The target is a ubiquitin Mut7-C domain-containing protein from Desulfobacterales.

Target sequence: MTAMALQLTVKLYGTLDKWVPGYQHESGCVVHLQASSTVADLIGQLGIPPRSVGIVSVNGRMARKADLLPDRAVVKVFHPIFGG

Starting minibinder: SEEAREAIERNLRRAARSLSDLMKLFEENKRRRGESEDDEDEEQYRRLRRYLRRYYAQYIIYLALRALLQQ

Backbone model:
Amino acid sequence: MTAMALQLTVKLYGTLDKWVPGYQHESGCVVHLQASSTVADLIGQLGIPPRSVGIVSVNGRMARKADLLPDRAVVKVFHPIFGG
Amino acid sequence: SEEAREAIERNLRRAARSLSDLMKLFEENKRRRGESEDDEDEEQYRRLRRYLRRYYAQYIIYLALRALLQQ
Repeated sequence: MTAMALQLTVKLYGTLDKWVPGYQHESGCVVHLQASSTVADLIGQLGIPPRSVGIVSVNGRMARKADLLPDRAVVKVFHPIFGG
Repeated sequence: SEEAREAIERNLRRAARSLSDLMKLFEENKRRRGESEDDEDEEQYRRLRRYLRRYYAQYIIYLALRALLQQ
């Protein structure tokens, strides 16, 4: 009965750390979510506005907001690139 | 101004960290593209390449701003 939550390591880039108090750039943060949670659920729990999210990778692969998160995933969230 | 210079240095440091990890993601997708004939893998590669180019362009702009402020 220990499979009720996911443990994720999240790394934030650009200015996204401003939404997550106490965030450490070197280690990221550990987040716990219910099983069957998506990328969107993670973003919501972190309190990051959807418009501030650009590319998301999960375990080194690009992910979409509706994608399910595997347990112990490393999730990297990048700010949208503003063209120069 | 010293405040403007410090802000530029912070942005350069943040951009450098983003570029490092974006390059790792790019190299992994480039490797998968070379092992696959799937159109989705080619599209992911092109999206990442475009994203990385834009991010690098912003980094170069900040380097130029730093140089101007040191005059």

All structures and effects here are computed, not measured, and real binding may differ.

## Trial 1

The binder changes R to K at position 17, Y to D at 51 and R to Y at 54. R17 rests against target H25, Y51 against I55, F78 and I81, and R54 against I81. The mutations leave a weaker predicted binder and are dropped. K17 meets target Y13 and hydrogen-bonds to the H25 backbone, Y54 keeps I81, and D51 loses F78. A carboxylate probably suits that hydrophobic patch poorly, though its effect is not isolated.

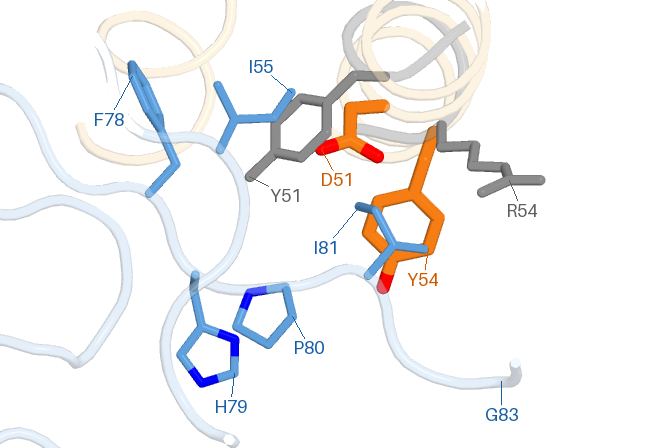
Y to D at 51 and R to Y at 54 near target I55, F78 and I81, with old side chains gray, new ones orange and target residues blue. Only one of the repeated predictions is pictured each time, with dashes for its possible hydrogen bonds; the description keeps to bonds found in a majority of the models.

## Trial 2

R becomes M at position 47, in helix 2, where the arginine only grazes target M62. The variant is predicted to bind more strongly than the start and becomes the best design so far. M47 lies against target I55 and M62, and binder R54 gains a hydrogen bond to the target F82 backbone. Better hydrophobic contact likely helps here.

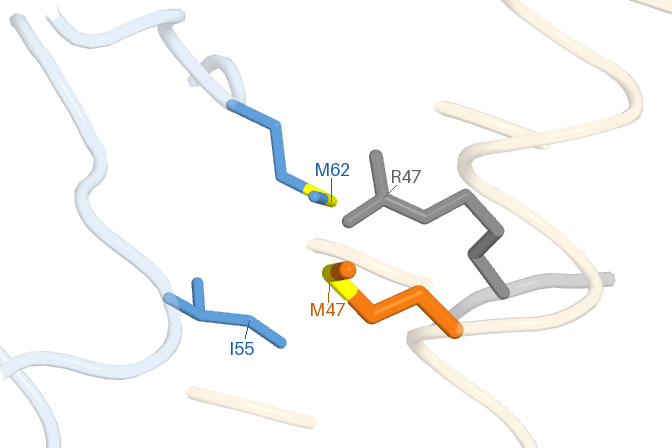
R to M at 47, with target I55 and M62.

## Trial 3

R becomes L at position 54, where the arginine touches target I81 and bonds to the F82 backbone. The model says this weakens the interface, so R54 stays. Leucine keeps the I81 contact but cannot make the hydrogen bond, and seems to offer nothing in exchange.

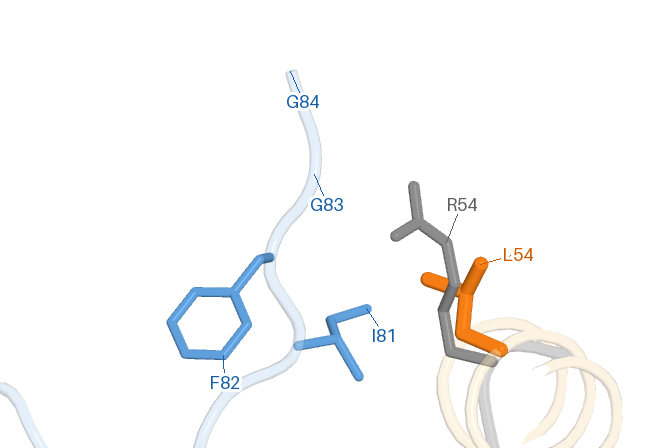
R to L at 54, with target I81 and F82.

## Trial 4

The mutations are S to L at position 18, L to Q at 25 and R to Y at 54. S18 skims target Y13, G14 and F78, L25 covers S57, G60, R61 and F78, and R54 holds I81 and the F82 backbone. Predicted affinity falls far below the best design so far, and the set is discarded. No reliable bound arrangement emerges. Crowding at 18 or a polar group at 25 could be responsible.

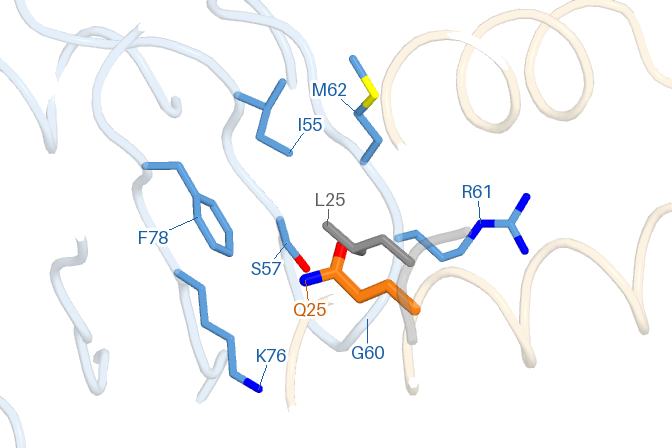
L to Q at 25, with target S57, G60, R61 and F78.

## Trial 5

R becomes G at position 54, removing the side chain that reaches target I81 and F82. This leaves a stronger predicted binder and is carried forward. G54 hardly meets I81, but binder R50 now hydrogen-bonds to that residue's backbone. Since leucine fared worse, the benefit may come from clearing space for the target's tail.

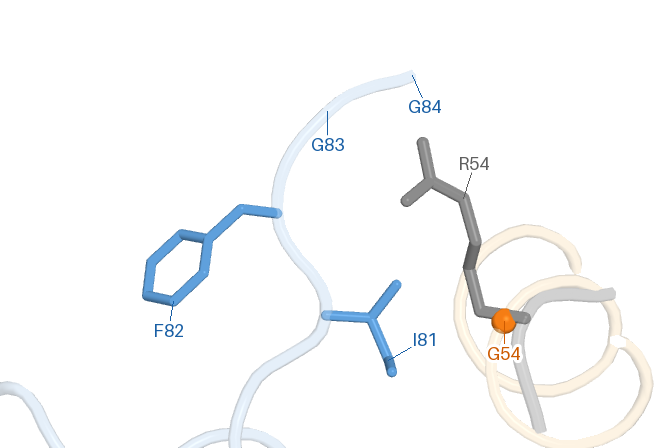
R to G at 54, with target I81 through G84.

## Trial 6

The mutations are R to Y at position 14, L to Y at 25 and Y to F at 55. R14 hydrogen-bonds to target H25, L25 covers S57, G60 and R61, and Y55 touches F78, H79 and I81, hydrogen-bonding to H79. The variant is expected to bind far less strongly than the best design so far and is dropped. Its placement is too uncertain to read contacts. Tyrosine may be too large at 25, and F55 lacks a bonding hydroxyl.

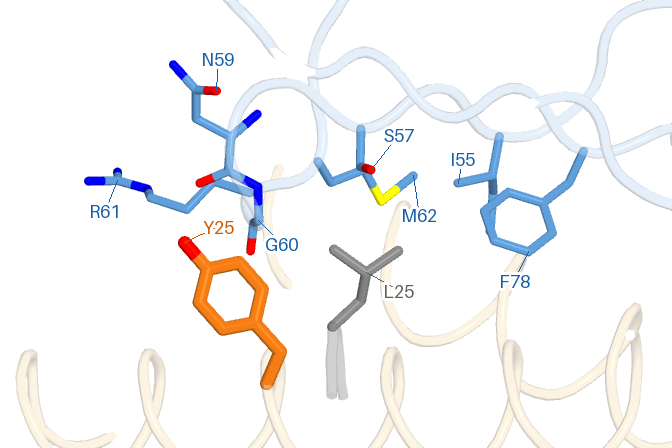
L to Y at 25, laid onto the earlier design's pose, with target S57, G60 and R61.

## Trial 7

R becomes Y at position 14, L becomes M at 22 and R becomes K at 50. R14 bonds to target H25, L22 touches F78, and R50 bonds to the I81 backbone. The modelled interface weakens, and none is kept. M22 adds contact with target I55, but Y14 and K50 both lose their hydrogen bonds, which may outweigh it.

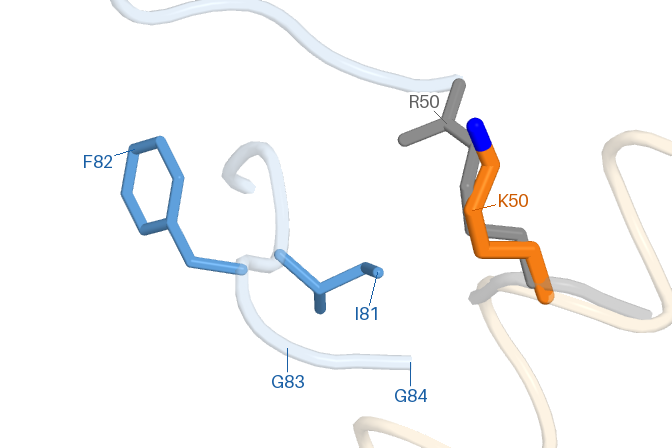
R to K at 50, with target I81 through G84.

## Trial 8

The mutations are S to I at position 18, R to V at 50 and Y to F at 55. S18 skims target Y13, G14 and F78, R50 bonds to the I81 backbone, and Y55 bonds to H79 beside F78 and I81. Predicted affinity is diminished, and the set is dropped. I18 settles against target Y13 and F78, but V50 and F55 lose their hydrogen bonds, F55 leaves F78, and binder R14 leaves H25. The lost polar contacts plausibly contribute.

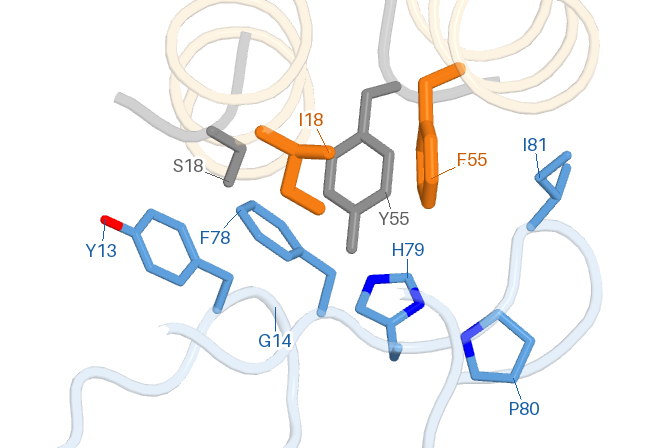
Y to F at 55 and S to I at 18, with target Y13, F78 and H79.

## Trial 9

E becomes D at position 28, E becomes K at 40 and Q becomes M at 44. E28 touches target R61, E40 forms a salt bridge with R64, and Q44 touches M62. These leave a weaker predicted binder and are not kept. M44 retains M62, but the shorter D28 loses R61 and K40 has no stable partner. Pulling acidic groups away from the target's arginines is a likely cost.

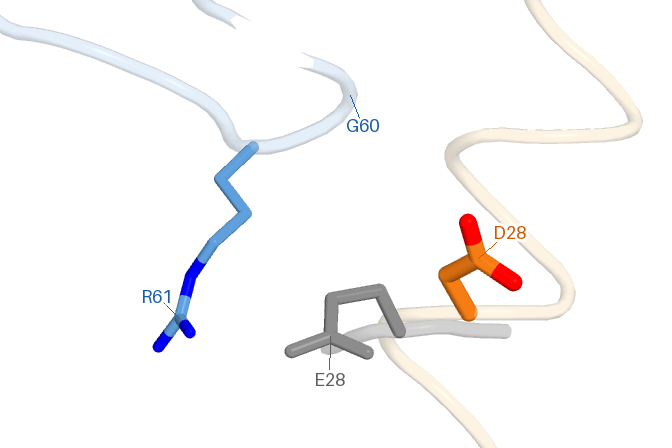
E to D at 28, with target G60 and R61.

## Trial 10

The mutations are R to N at position 14, S to A at 18 and D to S at 38. R14 bonds to target H25, S18 skims Y13, G14 and F78, and D38, in a loop, has no lasting target contact. The variant is predicted to bind more strongly and becomes the best design so far. N14 touches target Y13 and bonds to the G14 backbone, A18 nestles against Y13 and F78, and S38 stays clear. Binder R10 and R17 now engage target H25. Helix 1 may seat more closely, but credit cannot be divided here.

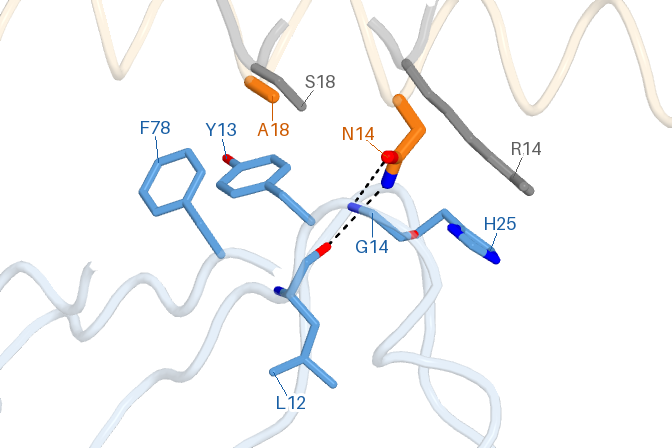
R to N at 14 and S to A at 18, with target Y13, G14, H25 and F78.

## Trial 11

E becomes D at position 42, a helix 2 site without persistent target contact. The model says the interface stays intact, and E42 remains. Aspartate also makes no lasting contact and keeps the charge, so probably little changes.

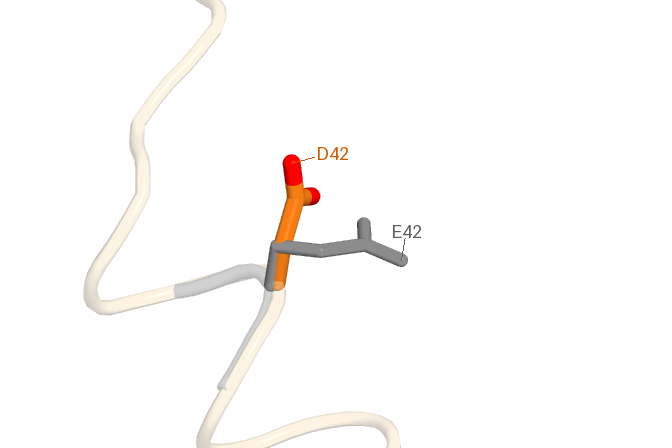
E to D at 42, with no target residue close enough to draw.

## Trial 12

E becomes A at position 3, early in helix 1 and away from the target. Predicted affinity is retained, and the mutation is not adopted. A3 is equally uninvolved, suggesting this charge matters little to the interface.

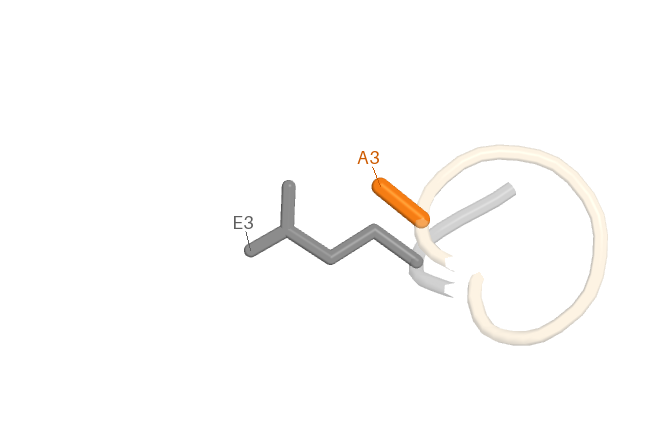
E to A at 3, with no target residue close enough to draw.

## Trial 13

Y becomes A at position 55, whose ring touches target F78 and I81 and whose side chain reaches the H79 backbone with a hydrogen bond. This leaves a weaker predicted binder, so Y55 stays. Alanine loses all of these, and target F82 moves in against binder A55, A18 and Y51. Helix 1 also loses hydrogen bonds, suggesting the tyrosine helps organize the wider interface.

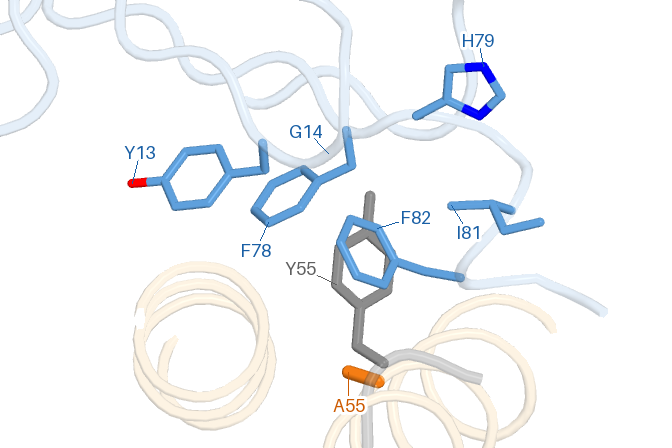
Y to A at 55, with target F78, H79, I81 and F82.

## Trial 14

M returns to R at position 47, where methionine touches target I55. The variant is predicted to bind about as strongly as the best design so far, and M47 stays. Arginine now also reaches I55 and bonds to the G84 backbone, while binder R50 loses its bond to I81. Reaching I55 may matter more than which long side chain does it.

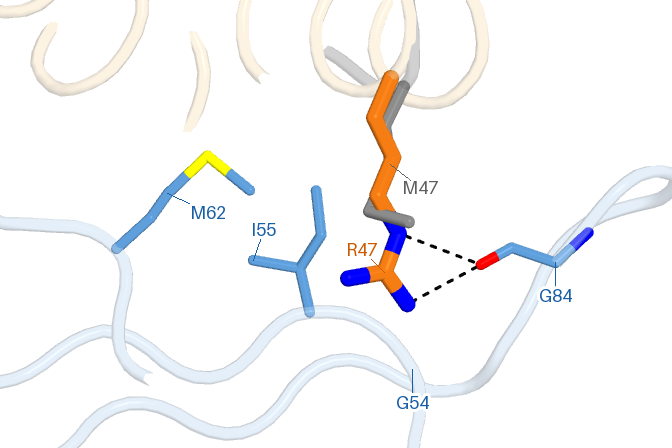
M to R at 47, with target I55, M62 and G84.

## Trial 15

Y becomes L at position 51. The tyrosine lies among target G54, I55, F78, P80 and I81 and hydrogen-bonds to the I55 backbone. The model says the interface weakens greatly, so Y51 stays. Leucine touches I55, P80 and F82 but loses the other contacts and the bond. Hydrophobicity alone appears insufficient: the site likely needs the ring and its hydroxyl.

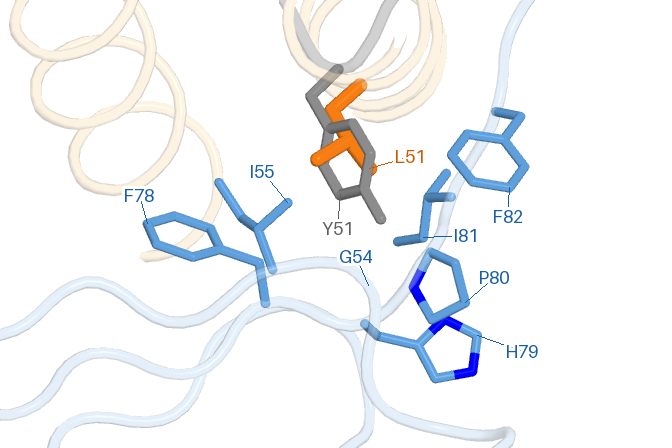
Y to L at 51, with target I55, F78, P80 and F82.

## Trial 16

N returns to R at position 14, where asparagine touches target Y13 and bonds to the G14 backbone. Predicted affinity is retained, and N14 stays. R14 bonds to target H25 instead, while binder R10 and R17 let go of it, apparently an even trade. This points to A18 as the likelier source of the gain in trial 10, though it is never separated from S38.

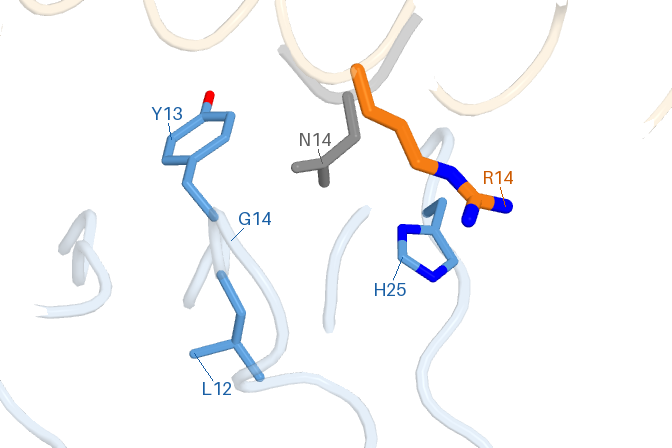
N to R at 14, with target Y13, G14 and H25.

## What the predictions favor

The best design overall comes from trial 10 and is predicted to bind far better than the start, with a confidently modelled interface. It carries R to N at 14, S to A at 18, D to S at 38, R to M at 47 and R to G at 54.

Final sequence: SEEAREAIERNLRNAARALSDLMKLFEENKRRRGESESDEDEEQYRMLRRYLRGYYAQYIIYLALRALLQQ

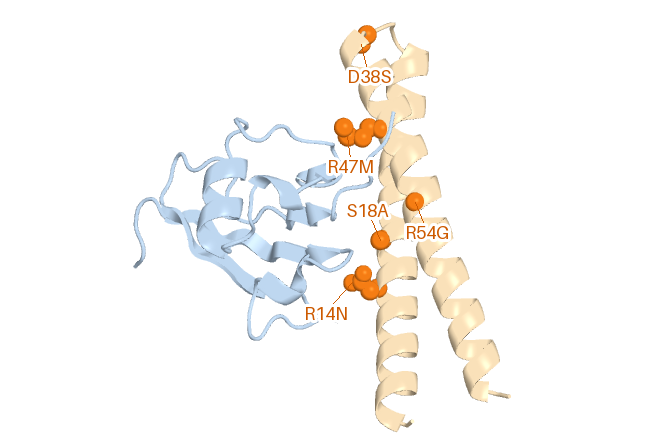
The final complex, with the target pale blue, the binder pale orange and side chains that differ from the start as orange spheres.

The predictions most clearly favor tyrosines at binder positions 51 and 55, covering target F78 and I81 and bonding to the I55 and H79 backbones. Avoid shrinking either. Position 54 does best as glycine, with R50 bonding to the target's tail. Position 47 suits a long side chain reaching target I55, and position 14 accepts N or R as a hydrogen-bonding partner.

Evidence from combined mutations is less certain. It favors a small alanine at 18 against target Y13 and F78, leucine rather than Q or Y at 25, and glutamates at 28 and 40 facing the target's arginines. Binder D21, which bonds to target Y13 and forms a salt bridge with K76, is part of the interface but untested. The changes at 3 and 42, away from the target, bring no predicted gain.